# Designing a minibinder for a phage XkdN-like protein

The target is the phage XkdN-like protein from Oceanobacillus.

Target sequence: MTRPKISLMEAYMIETMRVNGITNEEIIAGVKAKDVSGWKQINEKFDFEQLIALAEKDLAAFEKVIHDGYAVKFVTVGGLERLLSLKFGKEDGKDYQKQQAGVIDLNLDEPALNELKQILSLNWKVEDGAEGISVLLKDQKDFS

Starting binder sequence: MKKEEEKMLKYLKTLLDEIFSNSKEGKKKIKLVLEKLKGKVKNNEELRRIYIDLKSYYNYYIKQ

Computed backbone of the complex, before any changes:
């Protein structure tokens, strides 16, 4: 069974809530109650009502996103960097080196790497590099 | 100029949301946007990031 796919912004909302101590059960309960008002203090720029809309389309899929994991419809280069920070606690210049088309020298353990691979959209490749993991857009020659 | 680049960036960010949501309207615009960005991204890192993202999306979601 493949993971439900969500937008990059929806992933940001979920992971930002998690970093701020909101549990999976609280996320689901808030969405089911159609009450996200308590979450706006976390980030006033996020439109958390988008999560309600996502769940209204398919609640079972939303619960799978929360409990089992998600894939992202399309991960941008900036999105990779932000997800590495929000979900994996990895920062540019500490845990990897920023590149134009991704990141190199990334330190991730095997469970985290497997999770990242399941989140990434199909336009990314993950390879062992000389000094760590590289996560780079496929067809890099089009970008140099 | 910075103001023109800021207007372009705002427009492109809105368009990117349409494209990455698999909107048919956004998909029709992608080739035109790629042509407009070609040659303009060398000295603007943020525009180059958008070009790279759009080119990648085009290669894997439009071009097949």
């Amino acid at each position: 069974m493949t993971r439900p796919k969500i937008s990059l912004m929806e992933a940001y909302m979920i992971e930002t809530m998690r970093v701020n101590g909101i549990t999976n059960e609280e996320i689901i309960a808030g969405v089911k109650a159609k009450d996200v008002s308590g979450w706006k203090q976390i980030n006033e720029k996020f439109d958390f009502e988008q999560l309600i809309a996502l769940a209204e389309k398919d609640l079972a899929a939303f619960e799978k996103v929360i409990h089992d994991g998600y894939a992202v419809k399309f991960v941008t280069v900036g999105g990779l960097e932000r997800l590495l920070s929000l979900k994996f606690g990895k920062e540019d210049g500490k845990d990897y080196q920023k590149q134009q088309a991704g990141v190199i020298d990334l330190n991730l353990d095997e469970p985290a790497l497997n999770e990242l691979k399941q989140i990434l959209s199909l336009n990314w490749k993950v390879e062992d590099g000389a000094e760590g993991i590289s996560v780079l857009l496929k067809d890099q020659k089009d970008f140099s | 100029m910075k103001k023109e680049e800021e207007k372009m960036l705002k427009y492109l960010k809105t368009l990117l949301d349409e494209i990455f949501s698999n909107s048919k309207e956004g998909k029709k615009k992608i080739k035109l946007v790629l042509e407009k960005l070609k040659g303009k991204v060398k000295n603007n890192e943020e525009l180059r990031r958008i070009y790279i993202d759009l080119k990648s999306y085009y290669n894997y979601y439009i071009k097949q």

All structures and outcomes described here are predictions from a structural model, plausible but not confirmed by experiment.

## The helical face and a neighbouring loop

Step 1. What do E6K and I52L do together? Binder Glu6, in helix 1, has no lasting target contact, while Ile52, in helix 3, rests against target Gln100 and Phe143.

Result: Predicted affinity is about the same, and neither mutation is kept. Lys6 stays off the target, and Leu52 trades Phe143 for Ala101. Binder Lys55 and Asn59 also lose their target contacts, with no evident net cost.

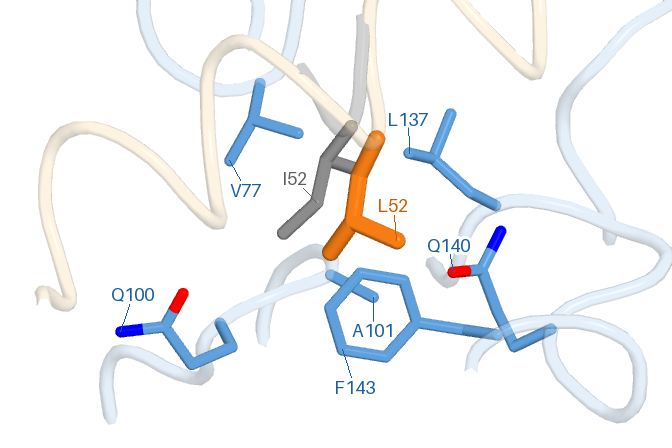
I52L, with the old side chain in gray, the new one in orange, and target residues including Gln100, Ala101 and Phe143 in blue. Each close-up shows one of several predicted models, with close polar atoms joined by dashes; the discussion ignores those that don't recur across predictions.

Step 2. What if I52L is paired with F20I? Binder Phe20, in helix 1, lies against target Phe74 and Thr76, and Ile52 against Gln100 and Phe143.

Result: The design is predicted to bind more tightly and becomes the parent sequence, on which further mutations are made. Ile20 touches only Phe74, and Leu52 reaches Gln100, Ala101 and Phe143. Since I52L brings no gain in step 1, the smaller side chain at position 20 is the likelier cause, though neither mutation is tested alone here.

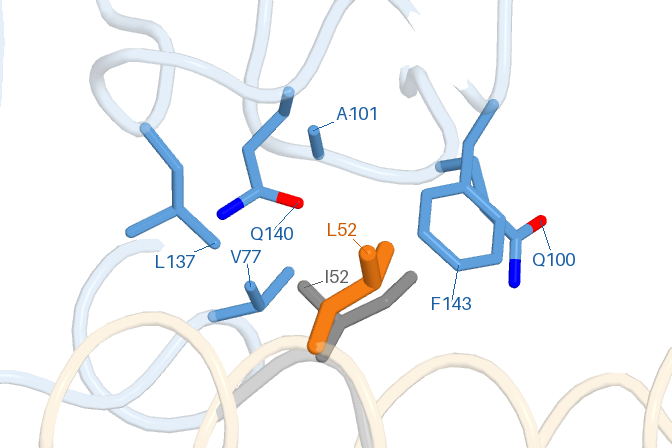
I52L among target Val77, Gln100, Ala101 and Phe143.

Step 3. How does Y61I fare? Binder Tyr61, in helix 3, contacts target Phe74 and Leu122 and hydrogen-bonds to the backbone of Lys73.

Result: Predicted affinity rises, and Y61I is carried forward. Ile61 retains only Phe74, and binder Glu45 loses its salt bridge to target Lys98. Helix 1, however, engages more fully: Leu16 meets target Thr76, Ile19 meets Phe74, and Ile20 forms a backbone hydrogen bond with target Leu8. Removing the bulky ring may let both helices settle around Phe74.

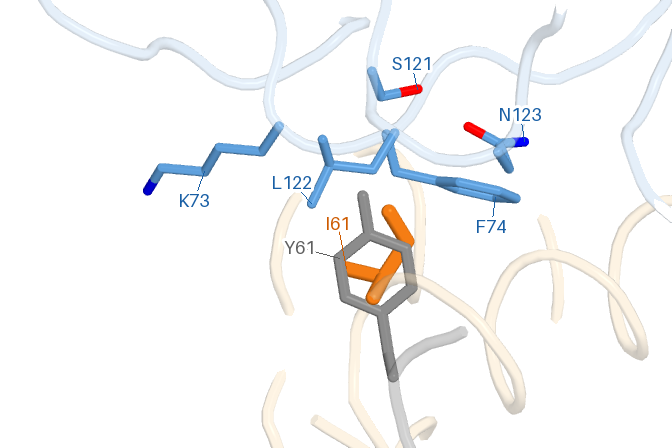
Y61I beside target Lys73, Phe74 and Leu122.

Step 4. What does K42R change? Binder Lys42 sits in a loop and only grazes target Ser144.

Result: The mutation is predicted to be harmless but no help, and is not kept. Arg42 finds no stable partner, although binder Lys55 now touches target Phe143. Exchanging two positive residues at the edge of the site probably matters little.

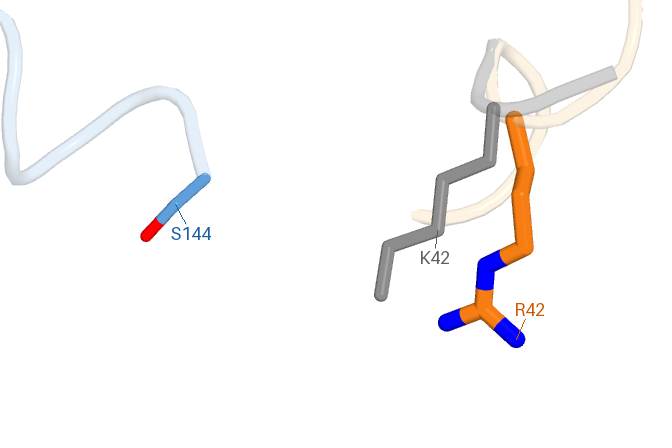
K42R near target Ser144.

## Helix 3 and the binder's tail

Step 5. What follows from K42N, L52T and D53W? Binder Lys42 brushes target Ser144, and Leu52 contacts Gln100. Asp53, in helix 3, sits against target Thr76 and Val77 and hydrogen-bonds to the Val77 backbone.

Result: The design is far less likely to bind, by the model, and is discarded. It cannot be placed reliably on the target, so its contacts are unknown. Tryptophan is much larger than aspartate and cannot accept a hydrogen bond as a carboxylate does, which makes D53W a suspect, though the other mutations may contribute.

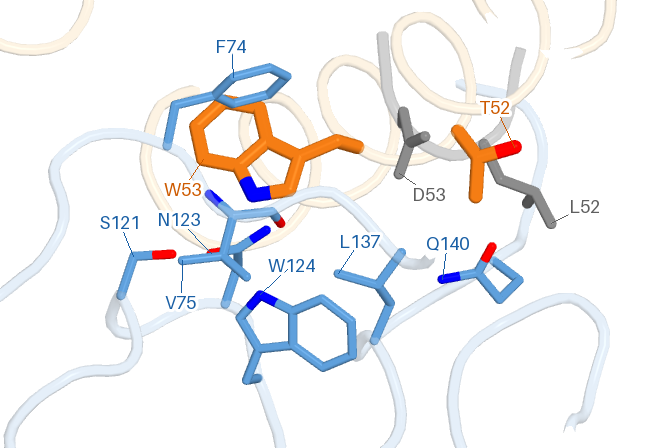
D53W and L52T with target Phe74, Asn123, Trp124 and Leu137.

Step 6. What about L16F, R48K and D53E? Binder Leu16 touches target Thr76, Arg48 in helix 3 lies along Gln100 and Phe143, and Asp53 holds Thr76 and Val77.

Result: Predicted affinity falls sharply, and the parent sequence stays. Again there is no trustworthy arrangement to inspect. Each mutation preserves charge or hydrophobic character, so shape is probably the issue. Glutamate may be too long for the bond to the Val77 backbone, but its effect cannot be separated from the others.

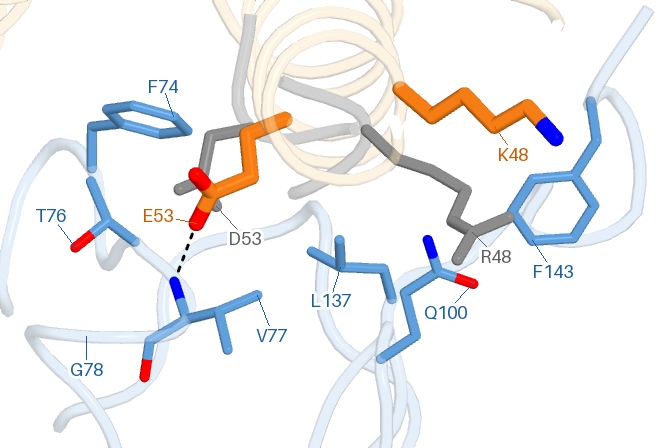
D53E and R48K with target Thr76, Val77, Gln100 and Phe143.

Step 7. How do R49K and I61F affect the design? Binder Arg49, in helix 3, contacts target Val77 and forms a salt bridge with Glu81, close to the similarly charged Lys98. Ile61 touches target Phe74.

Result: This is a poorer predicted binder, and both mutations are dropped. Lys49 keeps Val77 and the salt bridge, while Phe61 adds Leu122 and Asn123. Yet binder Ile20 loses its backbone hydrogen bonds to target Leu8 and Met9. Together with step 3, this suggests that a ring at position 61 gains local contacts at the expense of helix 1, although R49K may share the blame.

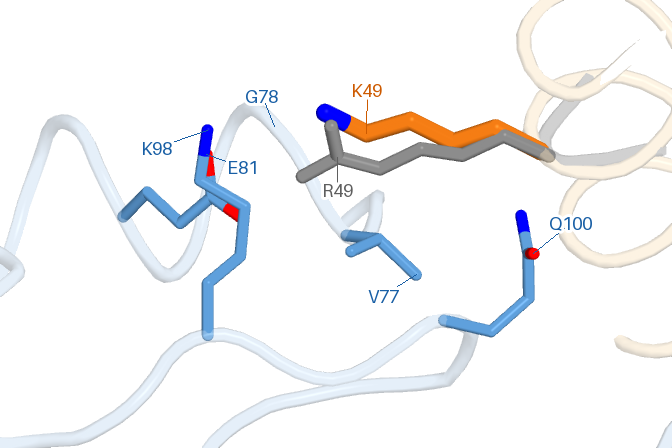
R49K near target Val77, Glu81 and Lys98.

Step 8. What is the effect of Q64N? Gln64, at the binder's C-terminus, makes only glancing contact with target Leu122.

Result: Predicted affinity hardly moves, and the parent sequence is retained. The shorter Asn64 has no persistent contact, which suggests that the tail contributes little.

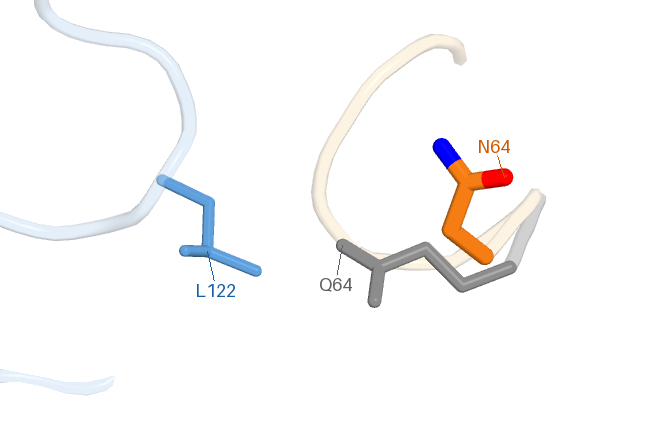
Q64N near target Leu122.

Step 9. What happens with Y60G and Q64V? Binder Tyr60, in helix 3, rests on target Asn123, Lys138 and Asp139, while Gln64 skims Leu122.

Result: The design is predicted to bind much more weakly and is set aside. Gly60 scarcely reaches Leu122 and Asn123, and Val64 has no steady partner. Despite some new packing elsewhere, binder Ile20 loses its backbone bonds and Ile61 leaves target Phe74. Y60G is the likelier cause, since glycine removes a broad packing surface and tends to destabilize helices.

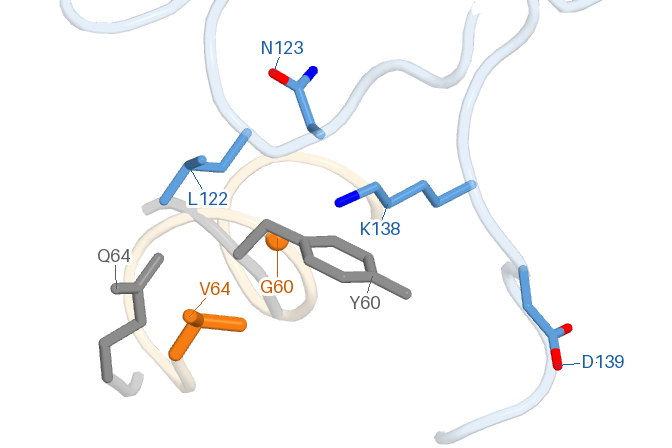
Y60G and Q64V with target Leu122, Asn123, Lys138 and Asp139.

## The end of helix 1 and its loop

Step 10. What do the loop mutations N22G, K24L and E25V do? Binder Asn22 lightly touches target Ser7 and Lys73, while Lys24 and Glu25 have no regular target contact.

Result: This is a better predicted binder, and all three mutations enter the parent sequence. Gly22 just brushes Ser7, and Leu24 and Val25 remain unengaged, so the contacts do not explain the gain. A change in the loop's preferred shape is one possibility.

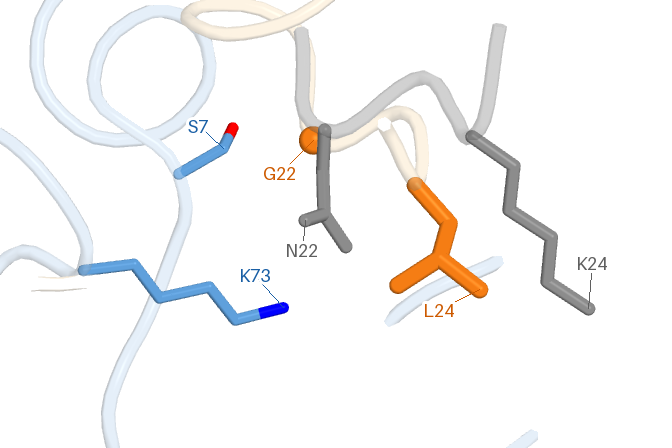
N22G and K24L near target Ser7 and Lys73.

Step 11. How does I20L compare? Binder Ile20 now nestles against target Leu8 and Thr76, and its backbone hydrogen-bonds to those of Leu8 and Met9.

Result: The mutation is predicted to be harmful and is not kept. Leu20 preserves those contacts and adds Phe74 and a hydrogen bond with Ser7. However, binder Leu16 leaves target Thr76, and Tyr51 leaves Phe143. Isoleucine branches closer to the backbone than leucine, and that shape may seat helix 1 better.

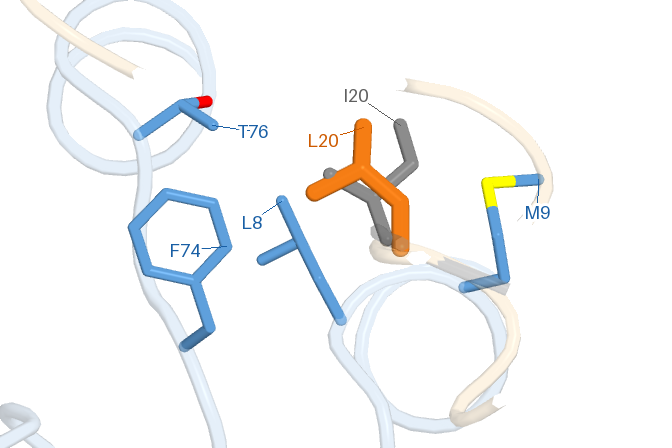
I20L among target Leu8, Met9, Phe74 and Thr76.

Step 12. What if I20L comes with V25E and I61N? Binder Ile20 engages target Leu8, Met9 and Thr76, Val25 has no stable contact, and Ile61 lies against Phe74.

Result: Predicted affinity falls, so the parent sequence stands. Leu20 touches only Phe74, without the backbone bonds, and Glu25 stays free. Asn61 hardly reaches target Phe74, and binder Leu16 and Ile19 lose their contacts. A polar amide probably suits this hydrophobic patch poorly, but I20L carries a predicted cost by itself.

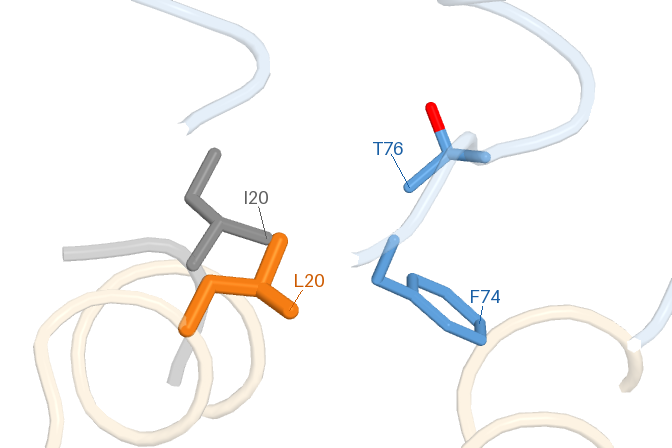
I20L near target Phe74 and Thr76, with the old binder laid onto the new pose.

Step 13. What comes of I20M, L52Y and D53Q? Binder Ile20 meets target Leu8, Met9 and Thr76, and Leu52 meets Gln100, Ala101 and Phe143. Asp53 touches target Thr76 and bonds to the Val77 backbone.

Result: The design is a far poorer predicted binder and is dropped. Met20 keeps the backbone bonds but shifts from Thr76 toward Met9 and Tyr12, and Tyr52 loses Ala101. Gln53 touches Val77 without the hydrogen bond, and binder Leu16 again leaves target Thr76. Losing the short carboxylate at position 53 plausibly matters, as in steps 5 and 6, though it is not isolated.

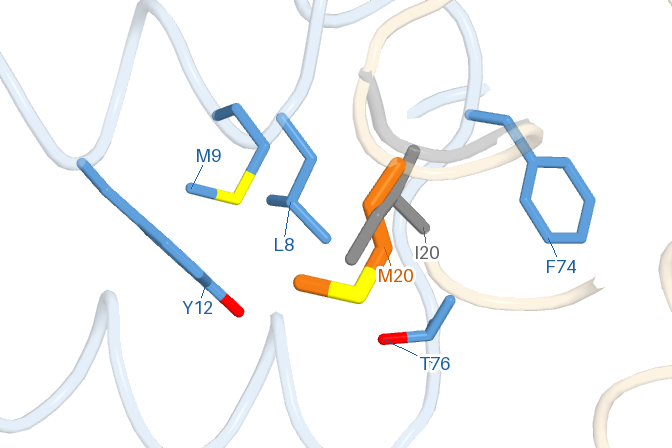
I20M among target Leu8, Met9, Tyr12 and Thr76.

Step 14. What does I20F, which restores the starting residue, do here? Binder Ile20 has its backbone bonds to target Leu8 and Met9 and its side chain against Leu8 and Thr76.

Result: The design is predicted to bind more weakly, and Ile20 stays. Like methionine, Phe20 keeps the backbone bonds but turns toward Met9 and Tyr12, and both it and binder Leu16 are out of contact with target Thr76. Every replacement of Ile20 loses that Leu16 contact, supporting the idea that isoleucine helps position the helix.

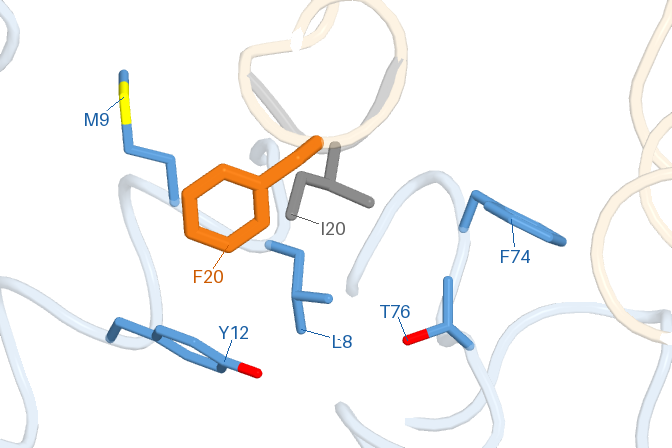
I20F among target Leu8, Met9, Tyr12, Phe74 and Thr76.

## Charges around the rim

Step 15. What does G39E do? Binder Gly39 lies in a loop with no sustained target contact.

Result: The design is about as likely to bind, by the model, and the mutation is not adopted. Glu39 also stays clear of the target, which probably explains the tolerance. Binder Tyr60 loses its hydrogen bond to target Asp139 without a clear penalty.

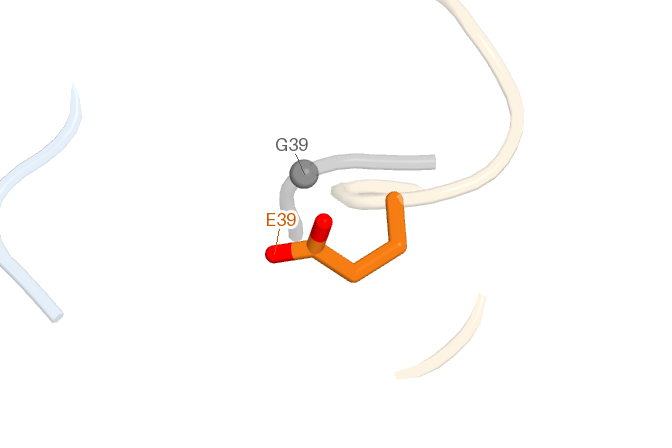
G39E, with no target residue close enough to be drawn.

Step 16. What happens when R49E reverses a charge? Binder Arg49 rests on target Val77, pairs with Glu81 and lies near the positive Lys98.

Result: Predicted affinity is essentially unchanged, and Arg49 stays. Glu49 still touches Val77, but now forms a salt bridge with Lys98 and sits near the negative Glu81. Either charge meets both attraction and repulsion here, so the effects probably balance.

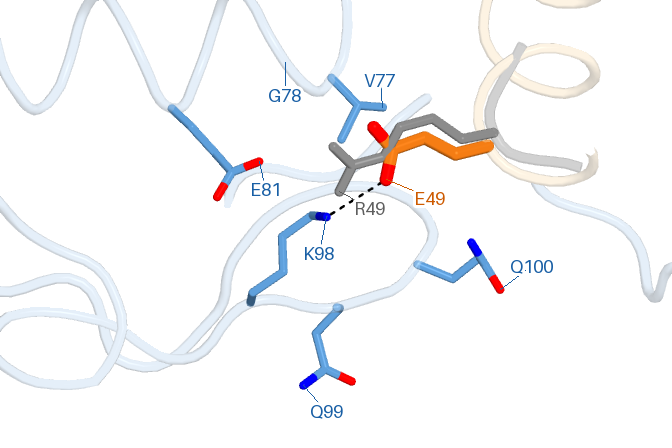
R49E near target Val77, Glu81 and Lys98.

## The whole interface

The best design comes from step 10 and is predicted to bind far more tightly than the start. It carries F20I, N22G, K24L, E25V, I52L and Y61I.

Final binder sequence: MKKEEEKMLKYLKTLLDEIISGSLVGKKKIKLVLEKLKGKVKNNEELRRIYLDLKSYYNYIIKQ

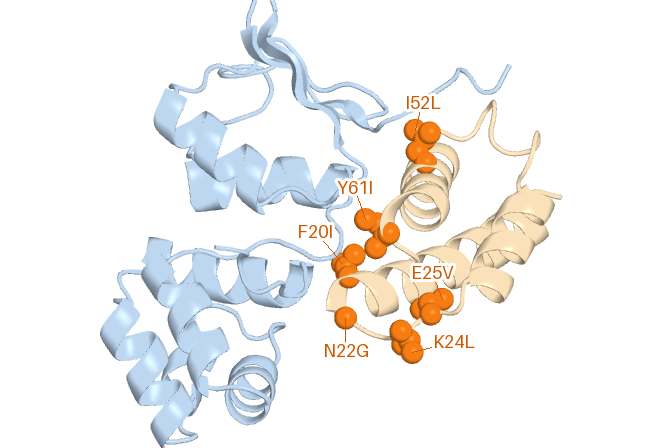
The final complex, with the target in pale blue, the binder in pale orange and the side chains that differ from the start as orange spheres.

The predictions favor hydrophobic packing around target Phe74 and Thr76, supplied by binder Leu16, Ile19, Ile20, Tyr57 and Ile61. The clearest preferences are for isoleucine over leucine or phenylalanine at position 20, whose backbone bonds to target Leu8 and Met9, and for isoleucine over tyrosine at position 61.

Along helix 3, they favor keeping the short, acidic Asp53 at the target's Val77 backbone and the aromatic Tyr60 against target Leu122, Asn123 and Lys138, though both lessons rest on combined mutations. A medium-sized hydrophobic residue suits position 52, beside target Gln100 and Phe143. Binder Arg48 and Ser56 add hydrogen bonds to target Gln100 and Asn123, but their individual worth is untested. Position 49 accepts either charge, and positions 39, 42 and 64 tolerate the single mutations tried. The loop with Gly22, Leu24 and Val25 is favored as a set.

By the model, the changes to avoid are replacing Asp53, stripping the ring from Tyr60, and putting aromatic side chains at positions 20 or 61, where extra local contacts can come with losses elsewhere in the interface.